# Designing a nanobody against a Pseudomonas Rid family hydrolase

The target is a Rid family hydrolase from Pseudomonas, possibly one domain of the full protein. The binding site combines a helical surface with loops near the start of the chain.

Target sequence: MSIGKCLSHIVVNKGTAYLTGQAPVDRDQGICGRARQVLALIGELLRSADTCEANINFAQLWLKHVVRDFLAMNSVWEEWISHESLPARATVEANLAADSILVDIALQAAID

Starting nanobody: EVQLVESGGGLVQAGGSLRLSCVASGISIENNILAWYRQPPGNERDWVATILLRLTFYADSVKGRFTVSRDNAKNTLYLQMNSLEPEDTATYYCWDKDLDIWGQGTLVTVSS

Structure prediction before any mutation:
């Protein structure tokens, strides 16, 4: 867990990990490639907090272009999540911190 | 005082190798999202590579030739650049995404 000027990557409190929103690093890819990068970043952060995608309680997804991108992004999500324990999820359209982001995902997970 | 300082740039022949270093002071970079960017002469700054813990990403243009790594004991981020091409000529910057701070850059010139 790192300390930035105004936020942390992960906050652990009472057995729950709260992850800061993750955005794609290679922004020359389409929505599927961007979503895979974001989910890979999340997976590594969950592992560092001794948890995994099966323990996600809630995920907030933001899409720049929800009508255009939802189905493709959702296909990547379905490949990635644990089907043993599906998380609660909200997906909304939003202007993101930079025009090139297209997808940002924040979530929280239980720690065993 | 928090700083990132790049070094290791210089003039190298095409096909050669260089290793860039980015030494952090005033903070630990161990759990931070760290990246290398480069700015070719007269162009915008382009993403090169990102590292978070064990996870790495590379731009397609450098994949297989460049390796990003981190030495936590030395608080240093590295970029090993092999099989250099004239198109790799740029000022290379390290970036700590969590703190949103940049180094001052180190110039790499690849001659034919």
């Amino acid at each position: 867990m790192s300390i930035g000027k105004c936020l942390s990557h992960i906050v652990v409190n009472k057995g729950t990990a709260y992850l800061t929103g993750q955005a794609p690093v290679d922004r020359d890819q389409g929505i599927c490639g961007r979503a895979r990068q974001v989910l890979a970043l999340i997976g590594e952060l969950l592992r560092s907090a001794d948890t995994c995608e099966a323990n996600i309680n809630f995920a907030q997804l933001w899409l720049k272009h929800v009508v255009r991108d939802f189905l493709a992004m959702n296909s990547v999500w379905e490949e990635w999540i644990s089907h043993e324990s599906l998380p609660a999820r909200a997906t909304v359209e939003a202007n993101l911190a930079a025009d090139s982001i297209l997808v940002d995902i924040a979530l929280q997970a239980a720690i065993d | 005082e928090v700083q990132l300082v790049e070094s290791g740039g210089g003039l190298v022949q095409a096909g050669g190798s260089l290793r860039l270093s980015c030494v952090a002071s005033g903070i630990s970079i161990e759990n931070n999202i760290l990246a290398w960017y480069r700015q070719p002469p007269g162009n915008e700054r382009d993403w090169v590579a990102t590292i978070l813990l064990r996870l790495t990403f590379y731009a397609d243009s450098v994949k297989g030739r460049f390796t990003v790594s981190r030495d936590n004991a030395k608080n240093t981020l590295y970029l090993q650049m092999n099989s250099l091409e004239p198109e790799d000529t740029a000022t290379y910057y390290c970036w700590d995404k969590d703190l949103d701070i940049w180094g001052q850059g180190t110039l790499v010139t690849v001659s034919s």

On the target, the helical surface runs from Gln37 to Ser48, while the loops include Lys5, His9, Gln22 and Val25. Numbering is sequential along each chain and follows no antibody scheme.

All structures and binding effects here are model predictions, and experiments might show something different. Each design is compared with the baseline, the best design up to that point.

## CDR3 and CDR1 at the target's loops

What happens when K97R and L99Y are made together in CDR3?

Prediction: The modelled interface improves, and both mutations enter the baseline. The binder's Lys97 has no consistent contact, whereas the longer Arg97 just reaches target His9 and Gln22. Binder Leu99 only grazes target Ile3, Gly4 and Lys5, while Tyr99 rests against Lys5. Either added reach or closer packing could help, and this design cannot separate them.

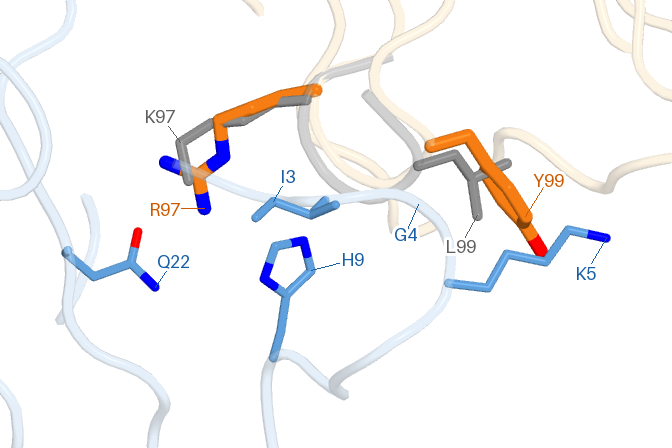
K97R and L99Y are shown near target Lys5, His9 and Gln22, with old side chains in gray, new ones in orange and target residues in blue. These views use one predicted model apiece and draw its polar contacts as dashes; the text counts only contacts that most of the models share.

How does the CDR1 mutation N32D affect binding?

Prediction: Predicted affinity stays about the same, so the baseline stands. Binder Asn32 brushes target His9, and Asp32 forms a salt bridge with target Lys5. The charges match, but the cost of pulling them away from water may cancel the benefit.

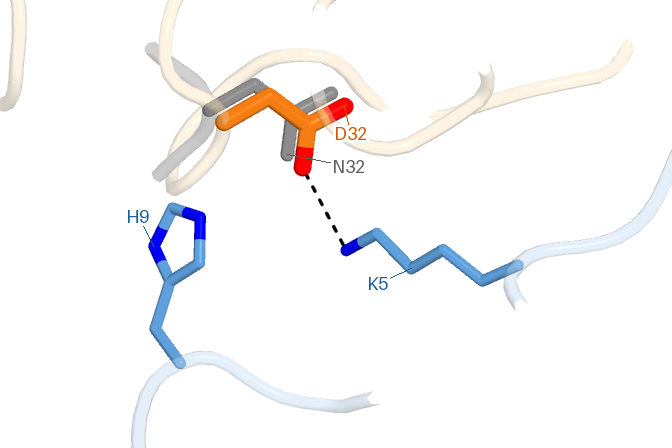
N32D is shown with target Lys5 and His9.

## CDR2 at the helical surface

What follows from pairing T50S with L52Y in CDR2?

Prediction: The modelled interface deteriorates severely, and neither mutation is kept. In the baseline, binder Thr50 sits against target Val25, and binder Leu52 against target Leu41 and Leu45. The mutant cannot be placed reliably on the target. Serine gives up a methyl group and tyrosine adds a bulky ring, so either could spoil the hydrophobic fit.

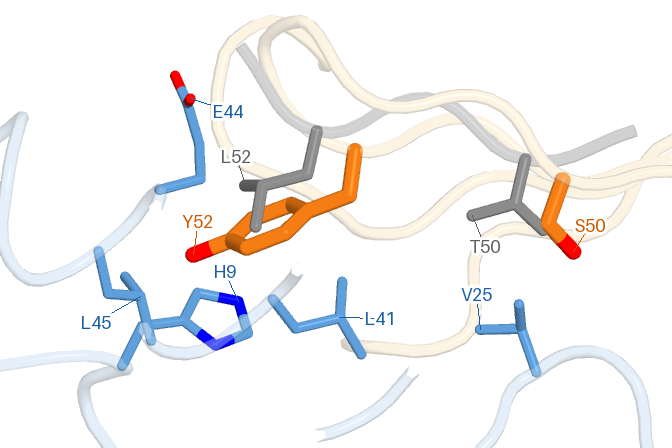
T50S and L52Y are shown with target Val25, Leu41, Glu44 and Leu45.

What does F57Y, which adds a hydroxyl group in CDR2, do?

Prediction: Predicted affinity falls sharply, and the baseline is unchanged. Binder Phe57 lies against target Val25, Gln37 and Leu41, but with Tyr57 no dependable binding arrangement emerges. This largely hydrophobic spot may offer the hydroxyl neither room nor a hydrogen-bonding partner.

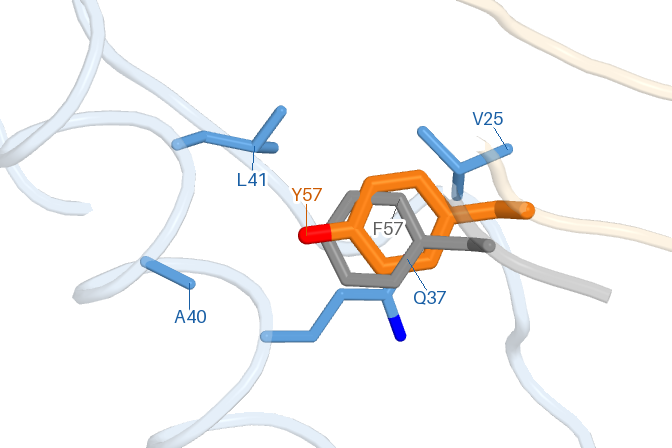
F57Y is shown with target Val25, Gln37, Ala40 and Leu41.

How does the design fare with L55S in CDR2?

Prediction: The modelled interface deteriorates greatly, so leucine stays. Binder Leu55 covers target Ala40, Leu41 and Glu44, while Ser55 keeps only Glu44, to which it hydrogen bonds. The nanobody shifts: its Phe57 leaves target Val25 and Gln37, and its framework Tyr37 gains a hydrogen bond to the Val25 backbone. The new polar contacts apparently cannot replace a well-fitted hydrophobic side chain.

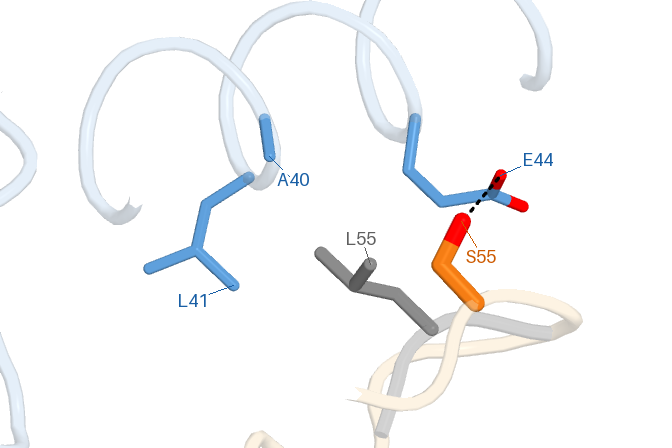
L55S is shown with target Ala40, Leu41 and Glu44.

## The CDRs around His9 and along the helix

What is the effect of D98P in CDR3?

Prediction: Predicted affinity is essentially unchanged, and the mutation is not adopted. Binder Asp98 touches target His9 and hydrogen bonds to it. Pro98 loses that bond but nestles against target Leu7 and His9, while binder Arg97 gains a backbone hydrogen bond to His9. These exchanges may roughly balance.

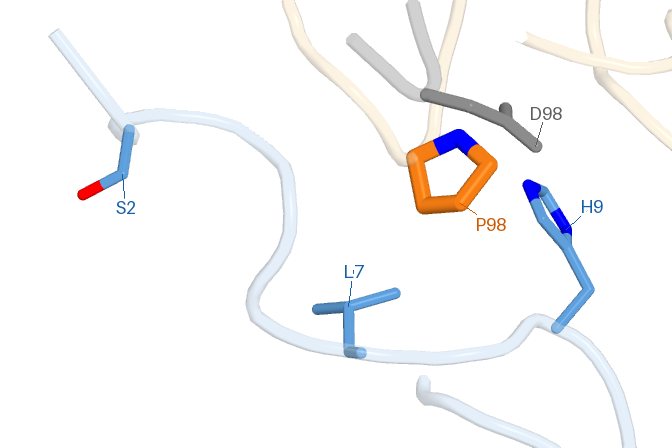
D98P is shown with target Ser2, Leu7 and His9.

What comes of combining N32I in CDR1 with R97M in CDR3?

Prediction: Predicted affinity falls, and the baseline holds. Binder Ile32 skims target His9 much as Asn32 does. Binder Met97 keeps a faint contact with His9 but loses arginine's light touch on target Gln22. Polar groups may suit this region better, although the contact changes are small and neither mutation can be blamed individually.

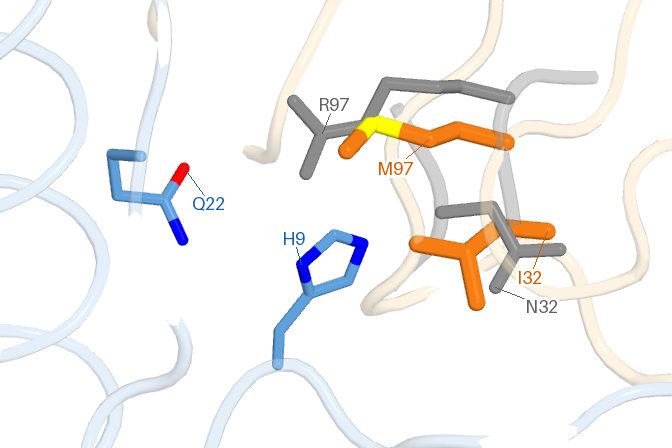
N32I and R97M are shown with target His9 and Gln22.

What happens when F57Y in CDR2 is paired with D100Y in CDR3?

Prediction: The modelled interface deteriorates drastically, and both mutations are dropped. In the baseline, binder Asp100 has no lasting contact, while binder Phe57 meets target Val25, Gln37 and Leu41. The double mutant has no trustworthy position on the target. F57Y does the same on its own, so this says little about Tyr100.

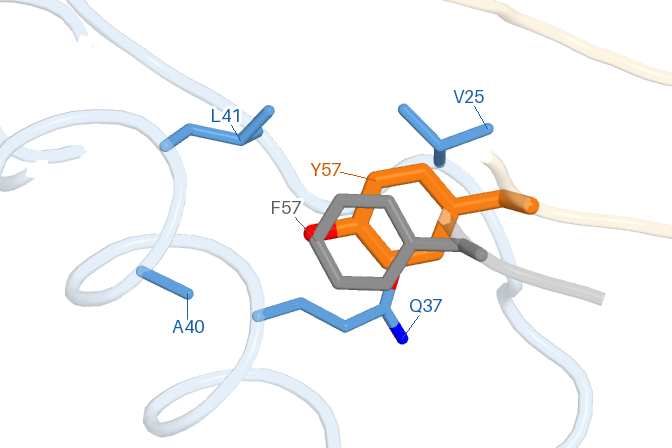
F57Y is shown beside target Val25, Gln37, Ala40 and Leu41.

How do L52H in CDR2 and Y99F in CDR3 act together?

Prediction: Predicted affinity falls, leaving the baseline in place. Binder His52 retains leucine's contact with target Leu45 but loses Leu41, and binder Arg54 loses its backbone hydrogen bond to target Glu44. Binder Phe99 keeps tyrosine's contact with target Lys5 and adds Ile3. The losses cluster in CDR2, suggesting a poor fit for the polar histidine ring, though that mutation is not tested alone.

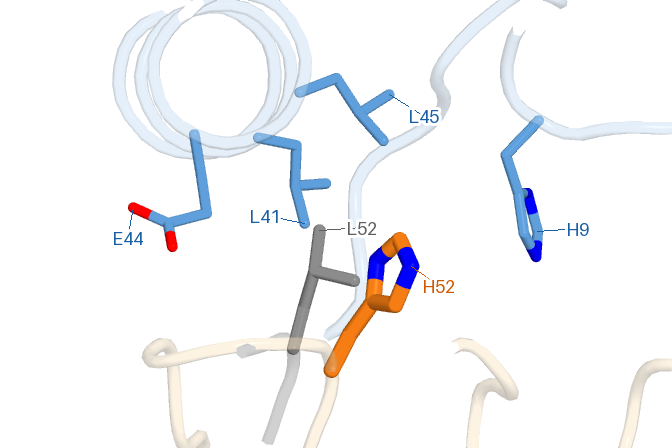
L52H is shown with target Leu41, Glu44 and Leu45.

What does Y99L, restoring the starting residue in CDR3, change?

Prediction: The modelled interface holds steady, and Tyr99 remains in the baseline. Binder Leu99 leans on target Lys5 just as tyrosine does, so a ring seems unnecessary. Because this design differs from the start only by K97R, it points to arginine as the main source of the earlier gain.

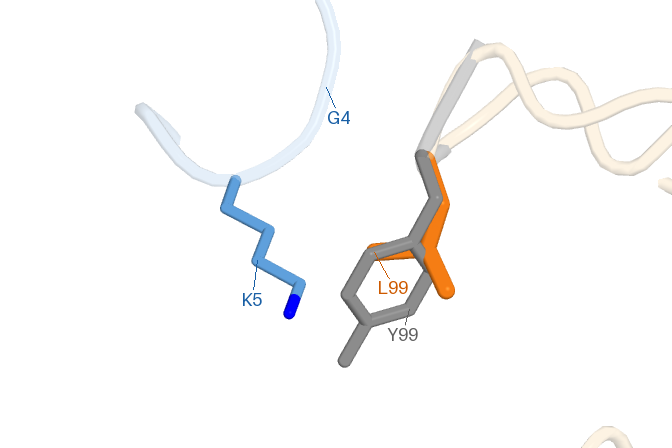
Y99L is shown with target Gly4 and Lys5.

What is the result of N31F in CDR1?

Prediction: Predicted affinity hardly moves, so the baseline stays. Binder Asn31 grazes target His9, whereas Phe31 lies against target Met1 and Ser2. Binder Tyr99 also gains contact with target Gly4 and a backbone hydrogen bond to Lys5. Chain ends are often mobile, which may be why these additions count for little.

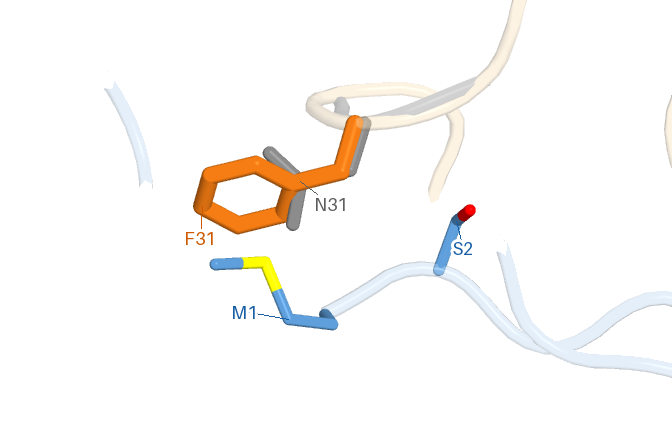
N31F is shown with target Met1 and Ser2.

How does the interface respond to L55V in CDR2 together with D98A in CDR3?

Prediction: The modelled interface deteriorates, and neither mutation is carried forward. The shorter binder Val55 loses target Ala40 and Leu41, retaining only Glu44. Binder Ala98 gives up aspartate's hydrogen bond to target His9 and makes only glancing contacts along that loop. New hydrogen bonds, from binder Ile33's backbone to His9 and from binder Arg97 to target Gln22, do not compensate. The lost helix packing echoes L55S, but either mutation may contribute.

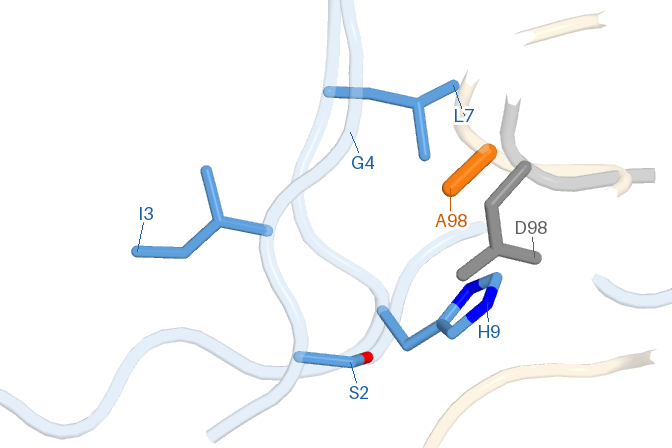
D98A is shown with target Ile3, Gly4, Leu7 and His9.

## CDR2 side chains and the CDR1 edge

What does F57M do in CDR2?

Prediction: Predicted affinity rises, and Met57 joins the baseline. It keeps phenylalanine's contacts with target Gln37 and Leu41 but lets go of Val25. Binder Tyr37 now hydrogen bonds to the Val25 backbone, and binder Asn32 to target Lys5. One pairing of like charges, binder Asp60 with target Asp26, gives way to another, binder Asp46 with target Asp28.

Slim, flexible and nonpolar, methionine may let the nanobody settle more comfortably than either aromatic ring. The Tyr37 bond also appears with L55S, so it does not guarantee a gain.

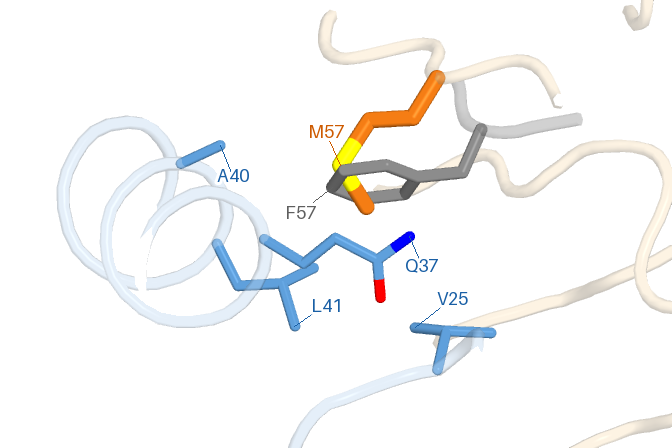
F57M is shown with target Val25, Gln37, Ala40 and Leu41.

What is the effect of L52I, which swaps one isomer for another in CDR2?

Prediction: Predicted affinity falls, so Leu52 is retained. In this baseline it fits against target Leu41, Glu44 and Leu45, whereas Ile52 only brushes the first two and loses Leu45. Isoleucine branches closer to the backbone, which suggests that shape matters here as well as hydrophobicity.

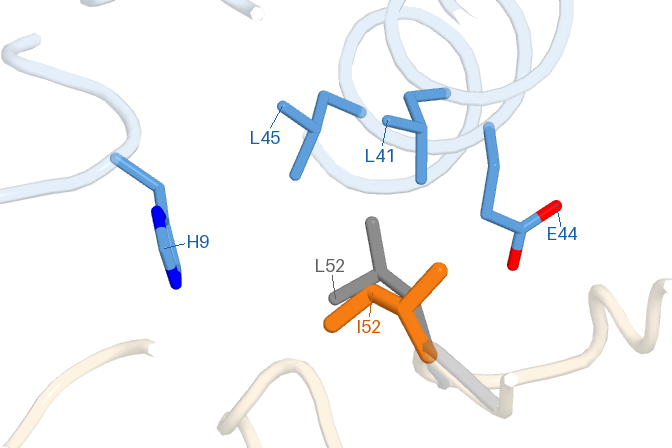
L52I is shown with target Leu41, Glu44 and Leu45.

What follows from L55F in CDR2?

Prediction: The modelled interface deteriorates markedly, and the baseline stands. Binder Phe55 touches the same target residues as leucine: Ala40, Leu41 and Glu44. Neighbouring binder Arg54 moves off target Arg47, losing both packing and a like-charge encounter. These contacts do not explain so large a drop, though the ring may be too bulky for the site.

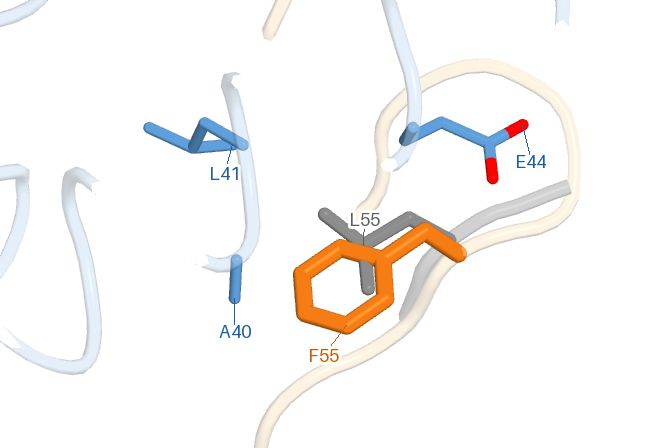
L55F is shown with target Ala40, Leu41 and Glu44.

How does N31G in CDR1 affect the design?

Prediction: Predicted affinity remains about level, and the baseline is kept. Binder Asn31 has only a faint contact with target His9, while Gly31 makes a backbone hydrogen bond to it. With glycine and phenylalanine both tolerated, this side chain seems to matter little.

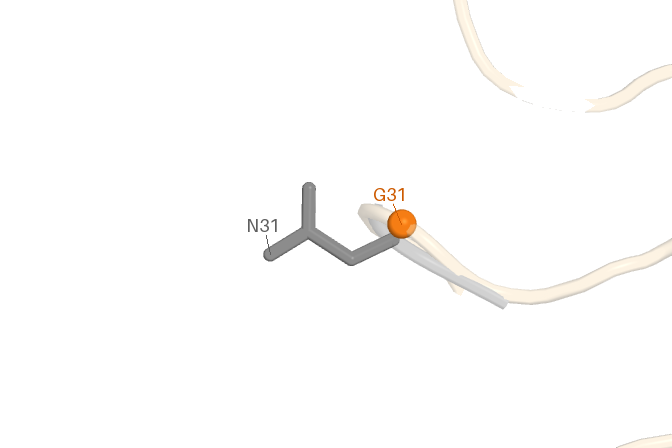
N31G is shown with no target residue close enough to be drawn.

## The resulting interface

The best design overall carries F57M, K97R and L99Y. Its predicted affinity is far above that of the starting nanobody, and its interface is modelled with confidence.

Final nanobody: EVQLVESGGGLVQAGGSLRLSCVASGISIENNILAWYRQPPGNERDWVATILLRLTMYADSVKGRFTVSRDNAKNTLYLQMNSLEPEDTATYYCWDRDYDIWGQGTLVTVSS

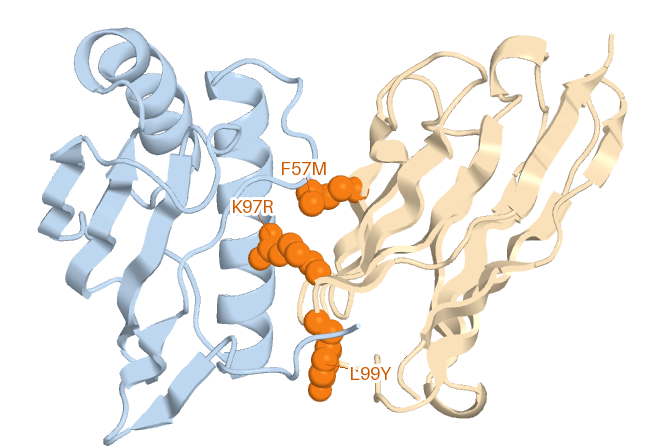
The whole final complex is shown with the target in pale blue, the binder in pale orange and side chains that differ from the start as orange spheres.

## What this target wants from a binder

The predictions favor a closely fitted hydrophobic CDR2 around target Leu41. Binder positions 52 and 55 do best with leucine, and position 57 with methionine. Around them, the binder's Arg54 backbone hydrogen bonds to target Glu44, and binder Trp47, Thr50 and Tyr37 meet target Val25.

At the target's loops, the predictions favor arginine at binder position 97, which in the final model hydrogen bonds to target Gln22 and the Ala23 backbone. Binder Asp98 pairs with target Lys5 and His9, though proline does about as well. Position 99 accepts tyrosine or leucine, and position 31 is permissive.

The computed results argue against tyrosine at binder position 57, serine or phenylalanine at 55, and isoleucine at 52. Designs with a ring at 52 or valine at 55 also fare worse, though each carries a second mutation. Extra contacts near the target's N-terminus do little by themselves, so the predictions favor preserving the fit of CDR2 first.